# Side-chain substitutions in a minibinder against pyocin activator protein PrtN

Target, PrtN from Comamonadaceae (possibly a single domain of the protein): MLLIQTDGCPTMTVADMSKLLNLTPRSVQNRIYKKDLPFPVFKLADSGEWVAHVSDVATHIDNQREEAAKLMQ

Starting minibinder, 82 residues: SRAEIRRALGRVHKLIRLLNQAYARRDEVSPAERRRLIRDGERVLRYAQRVLRENQEPTGRHFVLGFLVSQLQKAIQRLKNA

Predicted starting complex, target first:
């Protein structure tokens, strides 16, 4: 399992992701293990927590918005 | 601007972590430290709310900032109620 130290970039925890995705924390964890989240996640070196970089989550949201705009063309 | 949103994201995230840590050990945190953390949290909250108002482009970063501002408000209130 790869452990990554974030270098000042804001992160979202499993709890944050569960609220954002409207899923239970258990469901989010299951999706992490199945690699079924629409953005990358990393395990923090010092805590062992699964997190996502805010920039990756924001990029995913921007991609969804771009795809929706194409459907309205 | 994107730089303003990015700075706000960093500050809000930092305060959420500090407030959550203080709540987890609330029986050990002095009243002075508790008041200082609440005061700092509220200052960052007002700053981030201003950044959201001044930068209303519907980007992914703006959406995430709005989400984290809501989480910061909840973290402040929870520590106040402890």

## The site

The target site combined a helical surface, including D16, L20 and the stretch from V54 to R65, with loop residues T6 to M12. The starting binder met it mainly through helix 3. Binder F63 lay against target L20 and I61, binder V64 against target V54 and A58, and binder F67 against target M12, D16, K19 and L20. From helix 1, binder L9 touched target V54, and binder H13 reached target P10 and T11.

Every structure and binding outcome here was computed by a prediction model, and none was measured. Each round made one substitution in the template, meaning the best binder up to that point.

## Round 1: R61T

R61T, in helix 3, made the design less likely to bind, by the model, and was set aside. The arginine had rested against target A58, whereas the threonine variant could not be placed reliably on the target. A short, β-branched residue may have suited this position poorly.

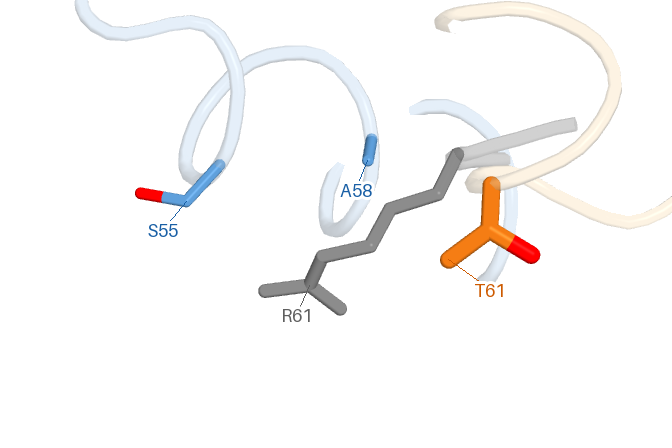
R61T near target S55 and A58, with the old side chain in gray, the new one in orange and target residues in blue. The close-ups each come from a single predicted structure, whose polar contacts are dashed; the text counts only contacts that most of the models share.

## Round 2: V64E

V64E, also in helix 3, was expected to help greatly and entered the template. Glutamate kept the valine's contacts with target V54 and A58 and added S55. The binder shifted, so that its R61 hydrogen-bonded to target T59 and the S55 backbone, and its E57 formed a salt bridge with target R65.

In exchange, binder L9 left target V54, binder F67 left target K19, and binder H13 lost its hydrogen bond to the target T11 backbone. The benefit probably arose from the rearranged interface as much as from the glutamate's own contacts.

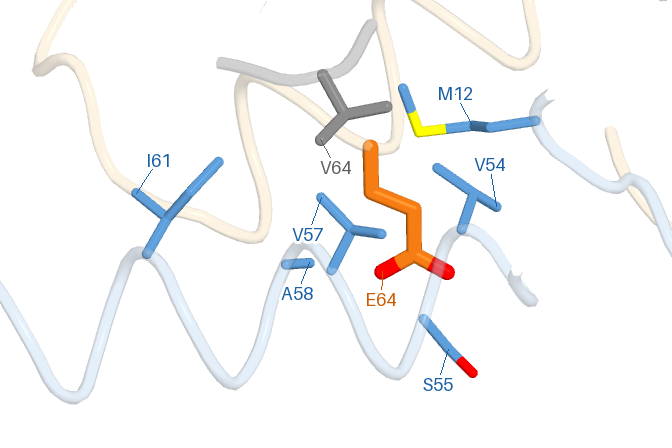
V64E among target M12, V54, S55, V57, A58 and I61.

## Round 3: F63W

With F63W, the model judged binding less likely, and the template kept phenylalanine. This helix 3 ring had occupied a hydrophobic patch formed by target M12, L20, V54 and I61. Tryptophan also reached V57 and A58, but binder F67 lost touch with target T11. The larger ring may have fitted less comfortably despite covering more surface.

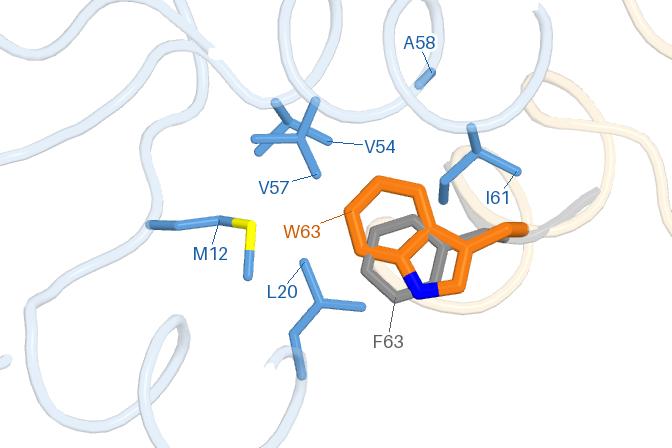
F63W with target M12, L20, V54, V57, A58 and I61.

## Round 4: E64G

E64G was expected to hurt badly and was dropped. Glutamate had lain against target V54, S55 and A58, and with glycine the model found no dependable binding arrangement. Removing the side chain presumably cost that packing, and glycine's flexibility may also have loosened helix 3.

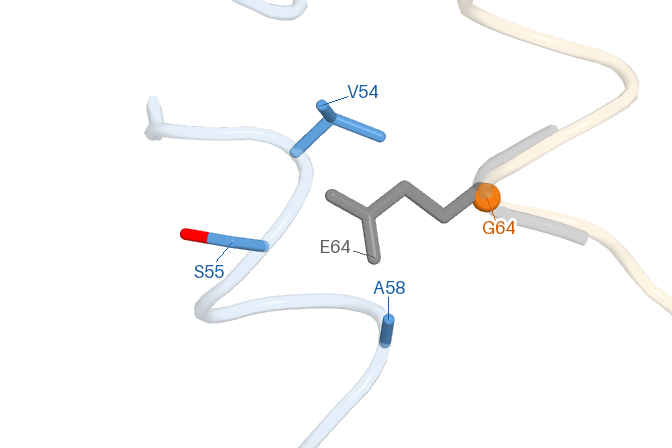
E64G overlaid on the template's pose, beside target V54, S55 and A58.

## Round 5: F63I

The F63I variant was less likely to bind, by the model, so F63 stayed. Isoleucine only grazed target L20 and I61 and no longer reached M12 or V54, although binder R61 gained a backbone hydrogen bond to target D62. Together with the tryptophan result, this suggested that phenylalanine had about the size and shape of the patch.

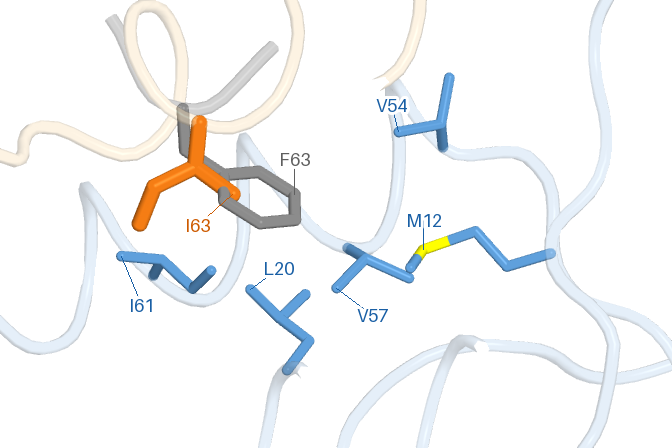
F63I facing target M12, L20, V54, V57 and I61.

## Round 6: Q71H

Farther along helix 3, Q71H was expected to help, and the template became V64E+Q71H. The glutamine, hydrogen-bonded to target K19 in the starting design, had no stable partner by this stage. Histidine settled against target P10, which binder F67 now touched too, while binder H13 moved from target P10 to C9. Aromatic rings often pack well on proline, a plausible source of the gain.

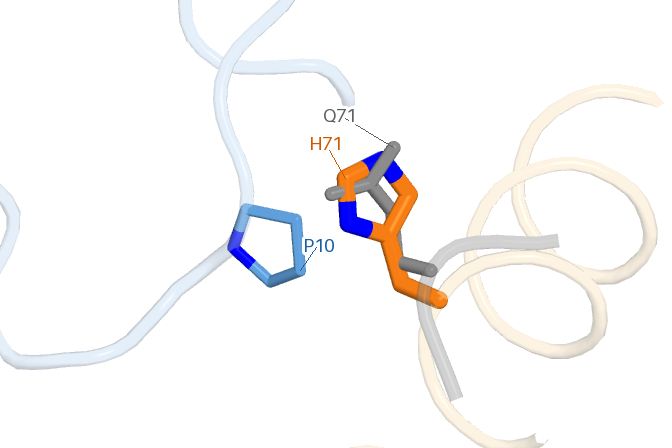
Q71H next to target P10.

## Round 7: R61L

R61L lowered the modelled likelihood of binding and was not kept. Arginine had hydrogen-bonded to target T59 and the S55 backbone, leaned on A58 and formed a salt bridge with D62. Leucine, whose side chain has neither charge nor hydrogen-bond donors, merely brushed A58, and binder E64 lost its own contact with that residue. New packing elsewhere, on target V57 and R65, apparently did not compensate.

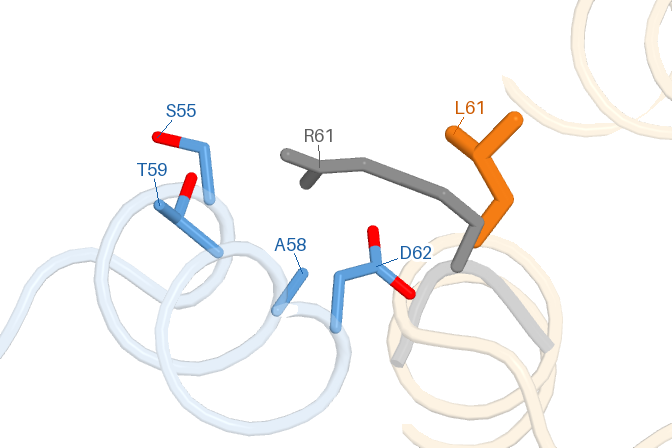
R61L with target S55, A58, T59 and D62.

## Round 8: E57D

E57D, in the binder loop before helix 3, left the predicted chance of binding about the same, and the template retained glutamate. Both acids formed a salt bridge with target R65, which suggested that the pairing tolerated a shorter side chain. Binder H13 lost contact with target C9 at no evident cost.

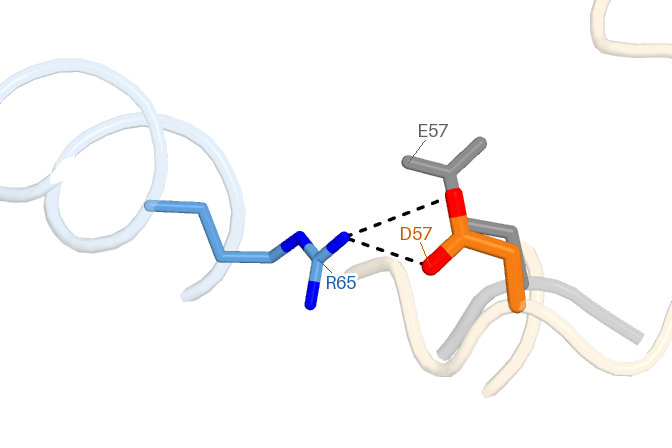
E57D opposite target R65.

## Round 9: L68S

By the model, L68S in helix 3 made binding more likely, and the template became V64E+L68S+Q71H. Serine touched target P10 as leucine had, and the new contacts appeared on helix 1, where binder H13 and I16 both reached target G8. The smaller side chain may have let the target loop sit closer to that helix.

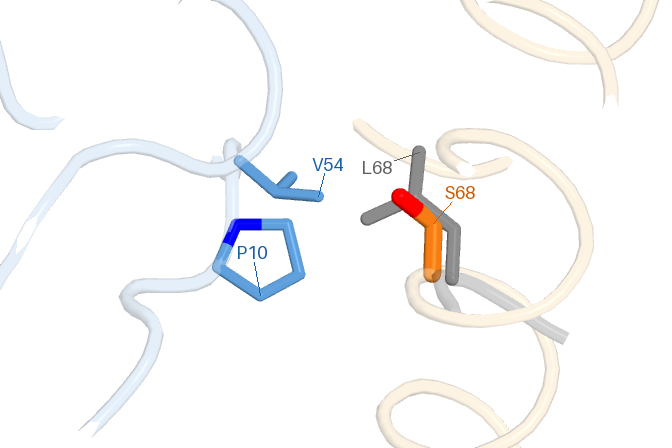
L68S beside target P10 and V54.

## Round 10: R61L

Repeated on the updated template, R61L was expected to hurt severely, and arginine stayed. Its hydrogen bonds to target S55, T59 and D62 disappeared along with the D62 salt bridge, leaving leucine in faint contact with A58 and D62. Binder I16 also came away from target P10, and binder E64 from target A58. The penalty exceeded that of round 7, perhaps because more of the interface now depended on the arginine.

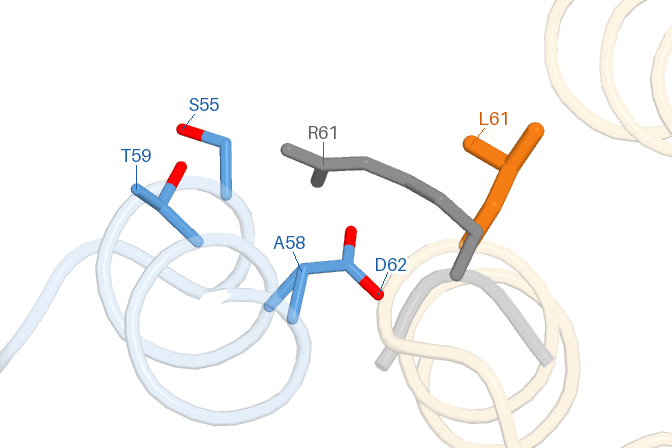
R61L near target S55, A58, T59 and D62.

## Round 11: E64V

E64V, a return to the starting residue, made the design far less likely to bind, by the model, and was rejected. Valine held on to target V54 but not S55 or A58. Binder R61 also lost its packing on target A58 and its hydrogen bond to the S55 backbone. This echoed round 2 and supported the inference that E64 helped position R61, one helical turn away.

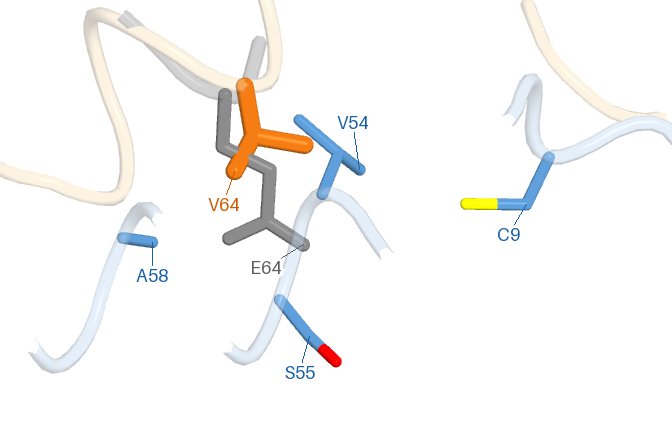
E64V with target C9, V54, S55 and A58.

## Round 12: R17M

In helix 1, R17M was expected to make little difference and was not carried forward. Arginine had rested on target D7, while methionine skimmed target Q5, T6, D7 and G8. A positive charge seemed to add little here, even beside an aspartate.

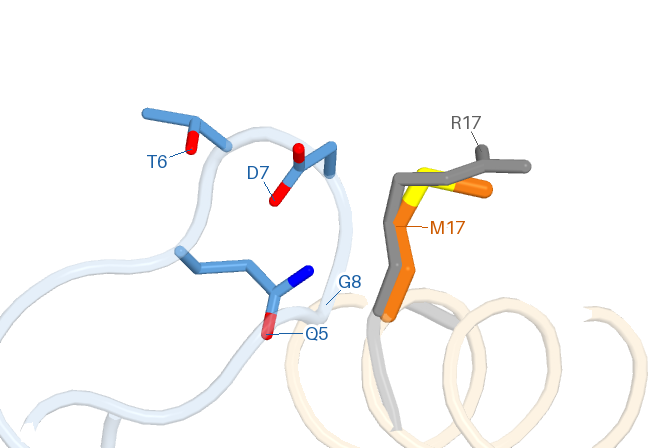
R17M along target Q5, T6, D7 and G8.

## Round 13: F67L

Predicted binding became much less likely with F67L, leaving the template unchanged. From helix 3, the phenylalanine had spanned target P10, T11, M12, D16 and V54, of which leucine kept only M12 and V54. Binder I16 and S68 both lost target P10 as well. Hydrophobicity alone appeared insufficient, and the broad ring probably helped seat the binder against the loop.

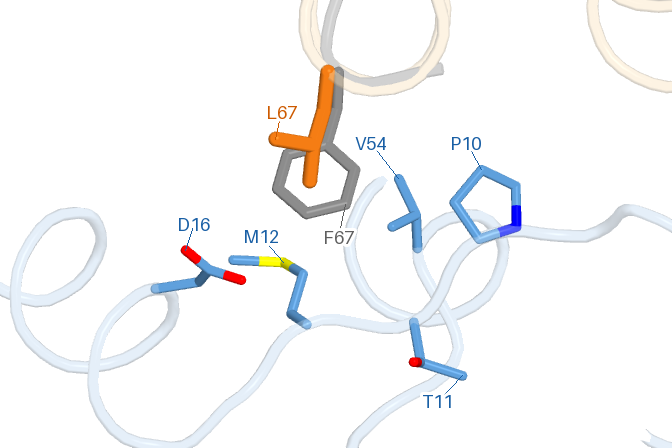
F67L among target P10, T11, M12, D16 and V54.

## Round 14: G60T

G60T, near the beginning of helix 3, was expected to hurt a great deal and was discarded. Glycine had made a backbone hydrogen bond to target D62. Threonine also bonded to D62 and packed against it and I61, while binder E64 gained a hydrogen bond to target S55.

However, binder E57 and P58 lost their polar links to target R65, and binder R61 lost its bond to the target S55 backbone. Making room for a side chain seemed to have displaced these neighbours.

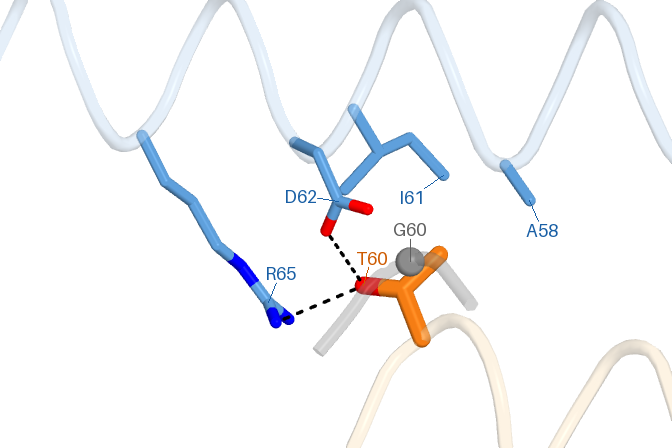
G60T with target A58, I61, D62 and R65.

## Round 15: G60H

The model rated G60H far less likely to bind, and glycine remained. Where the template had a backbone hydrogen bond to target D62, this variant gave no trustworthy complex to inspect. As with threonine, a reasonable inference was that the backbone approached the target too closely to admit added bulk.

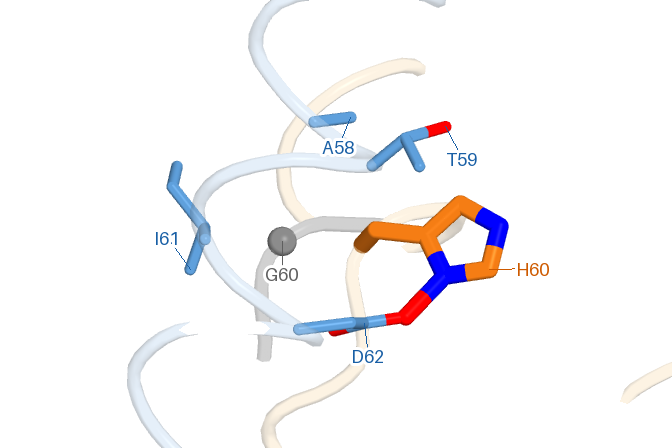
G60H near target A58, T59, I61 and D62.

## Round 16: S68W

S68W was expected to do substantial harm, so the template kept serine. That residue had sat against target P10, and with tryptophan the binder's placement became uncertain. Serine had already outranked leucine, so all three residues fitted the idea of limited space beside the target loop.

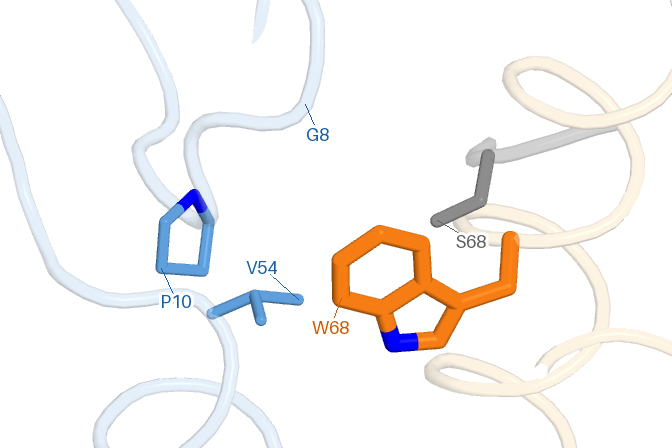
S68W beside target G8, P10 and V54.

## Round 17: E64K

The charge reversal E64K sharply reduced the modelled likelihood of binding and was not adopted. Lysine touched target V54 and hydrogen-bonded to S55, but gave up A58. Hydrogen bonds from binder R61 to the target S55 backbone and from binder P58 to target R65 were lost. Like valine, lysine apparently failed to support R61, and its positive charge may also have repelled it.

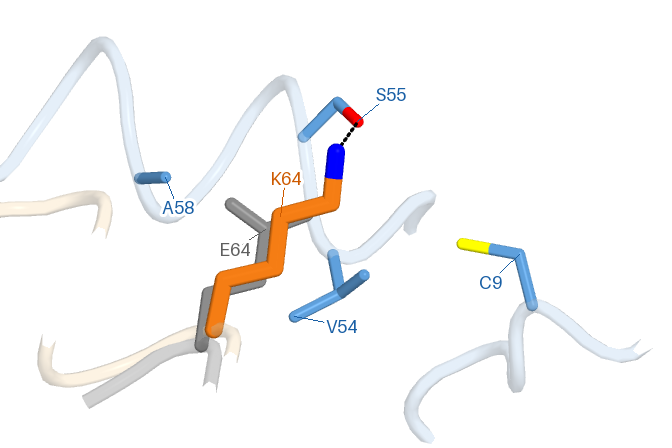
E64K facing target C9, V54, S55 and A58.

## Round 18: R61K

R61K was expected to hurt, and the template held on to arginine. Lysine preserved the charge but only lightly touched target A58 and D62, reproducing neither the hydrogen bonds nor the salt bridge. Binder I16 also lost target P10. With threonine and leucine disfavoured too, the position seemed to need arginine's reach and its flat guanidinium group, which can bond to several partners at once.

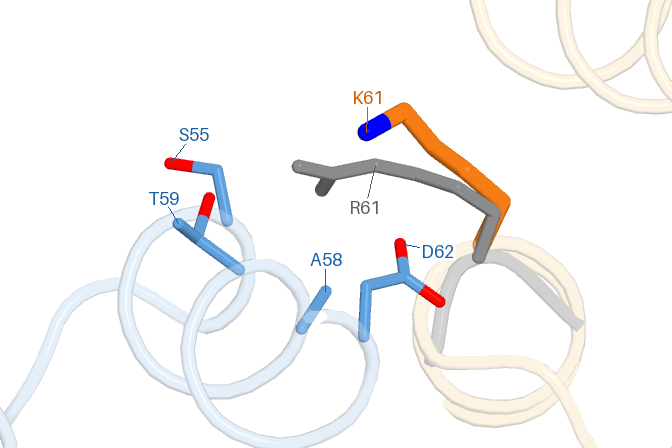
R61K with target S55, A58, T59 and D62.

## Round 19: F67Q

F67Q left the design far less likely to bind, by the model, and was set aside. Of the ring's contacts, glutamine retained only target V54. Binder H71 gained a hydrogen bond to the target T11 backbone, but binder H13 lost target C9, and binder I16 and S68 lost target P10. As with leucine, removing the aromatic ring appeared to loosen packing along the loop.

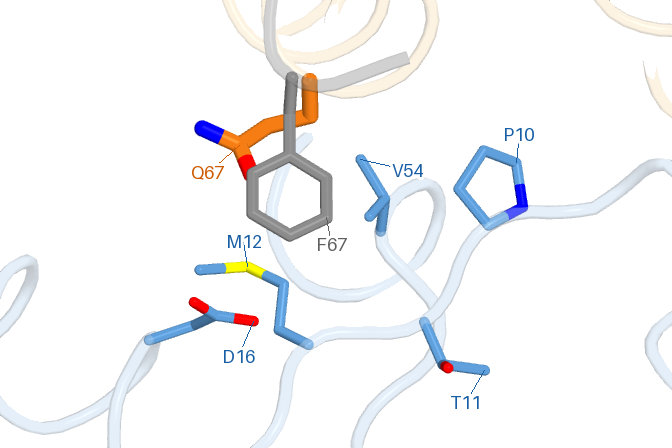
F67Q among target P10, T11, M12, D16 and V54.

## The design carrying V64E+L68S+Q71H

The best design of the series carried V64E+L68S+Q71H. By the model, it was far more likely to bind than the start, and its interface was predicted with confidence.

Its sequence: SRAEIRRALGRVHKLIRLLNQAYARRDEVSPAERRRLIRDGERVLRYAQRVLRENQEPTGRHFELGFSVSHLQKAIQRLKNA

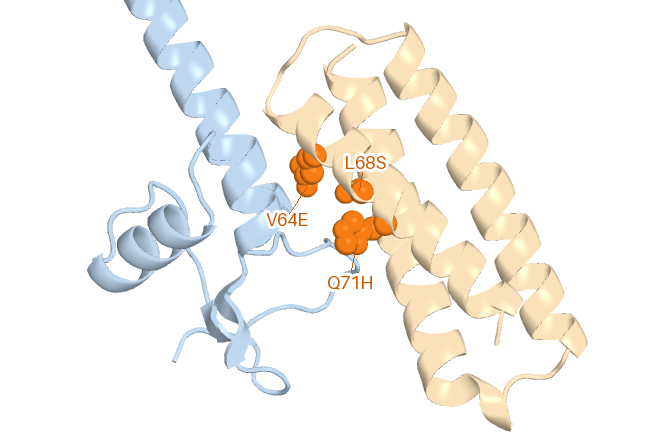
The whole complex, with the target in pale blue, the binder in pale orange and the side chains of V64E+L68S+Q71H as orange spheres.

## What PrtN wants from a binder

The predictions favoured an interface carried by binder helix 3, with phenylalanine at both 63 and 67. F63 covered the hydrophobic patch of target M12, L20, V54 and I61, and F67 bridged from that patch to the target loop. Beside them, the model preferred glycine at 60 against target D62, arginine at 61 to bond with target S55, T59 and D62, and glutamate at 64 against target V54, S55 and A58.

Around target P10, the predictions favoured a small serine at binder position 68 and a histidine ring at 71. The edges were more tolerant: either acid at binder position 57 paired with target R65, and arginine and methionine fared alike at 17.

The binder changes to avoid, by the model, were added bulk at 60 or 68, loss of the ring at 67, tryptophan or isoleucine at 63, and any tested replacement of R61 or E64, even one that kept the charge. Extra contacts at a substituted residue did not ensure a predicted gain, so each substitution was best judged together with its effect on neighbouring contacts.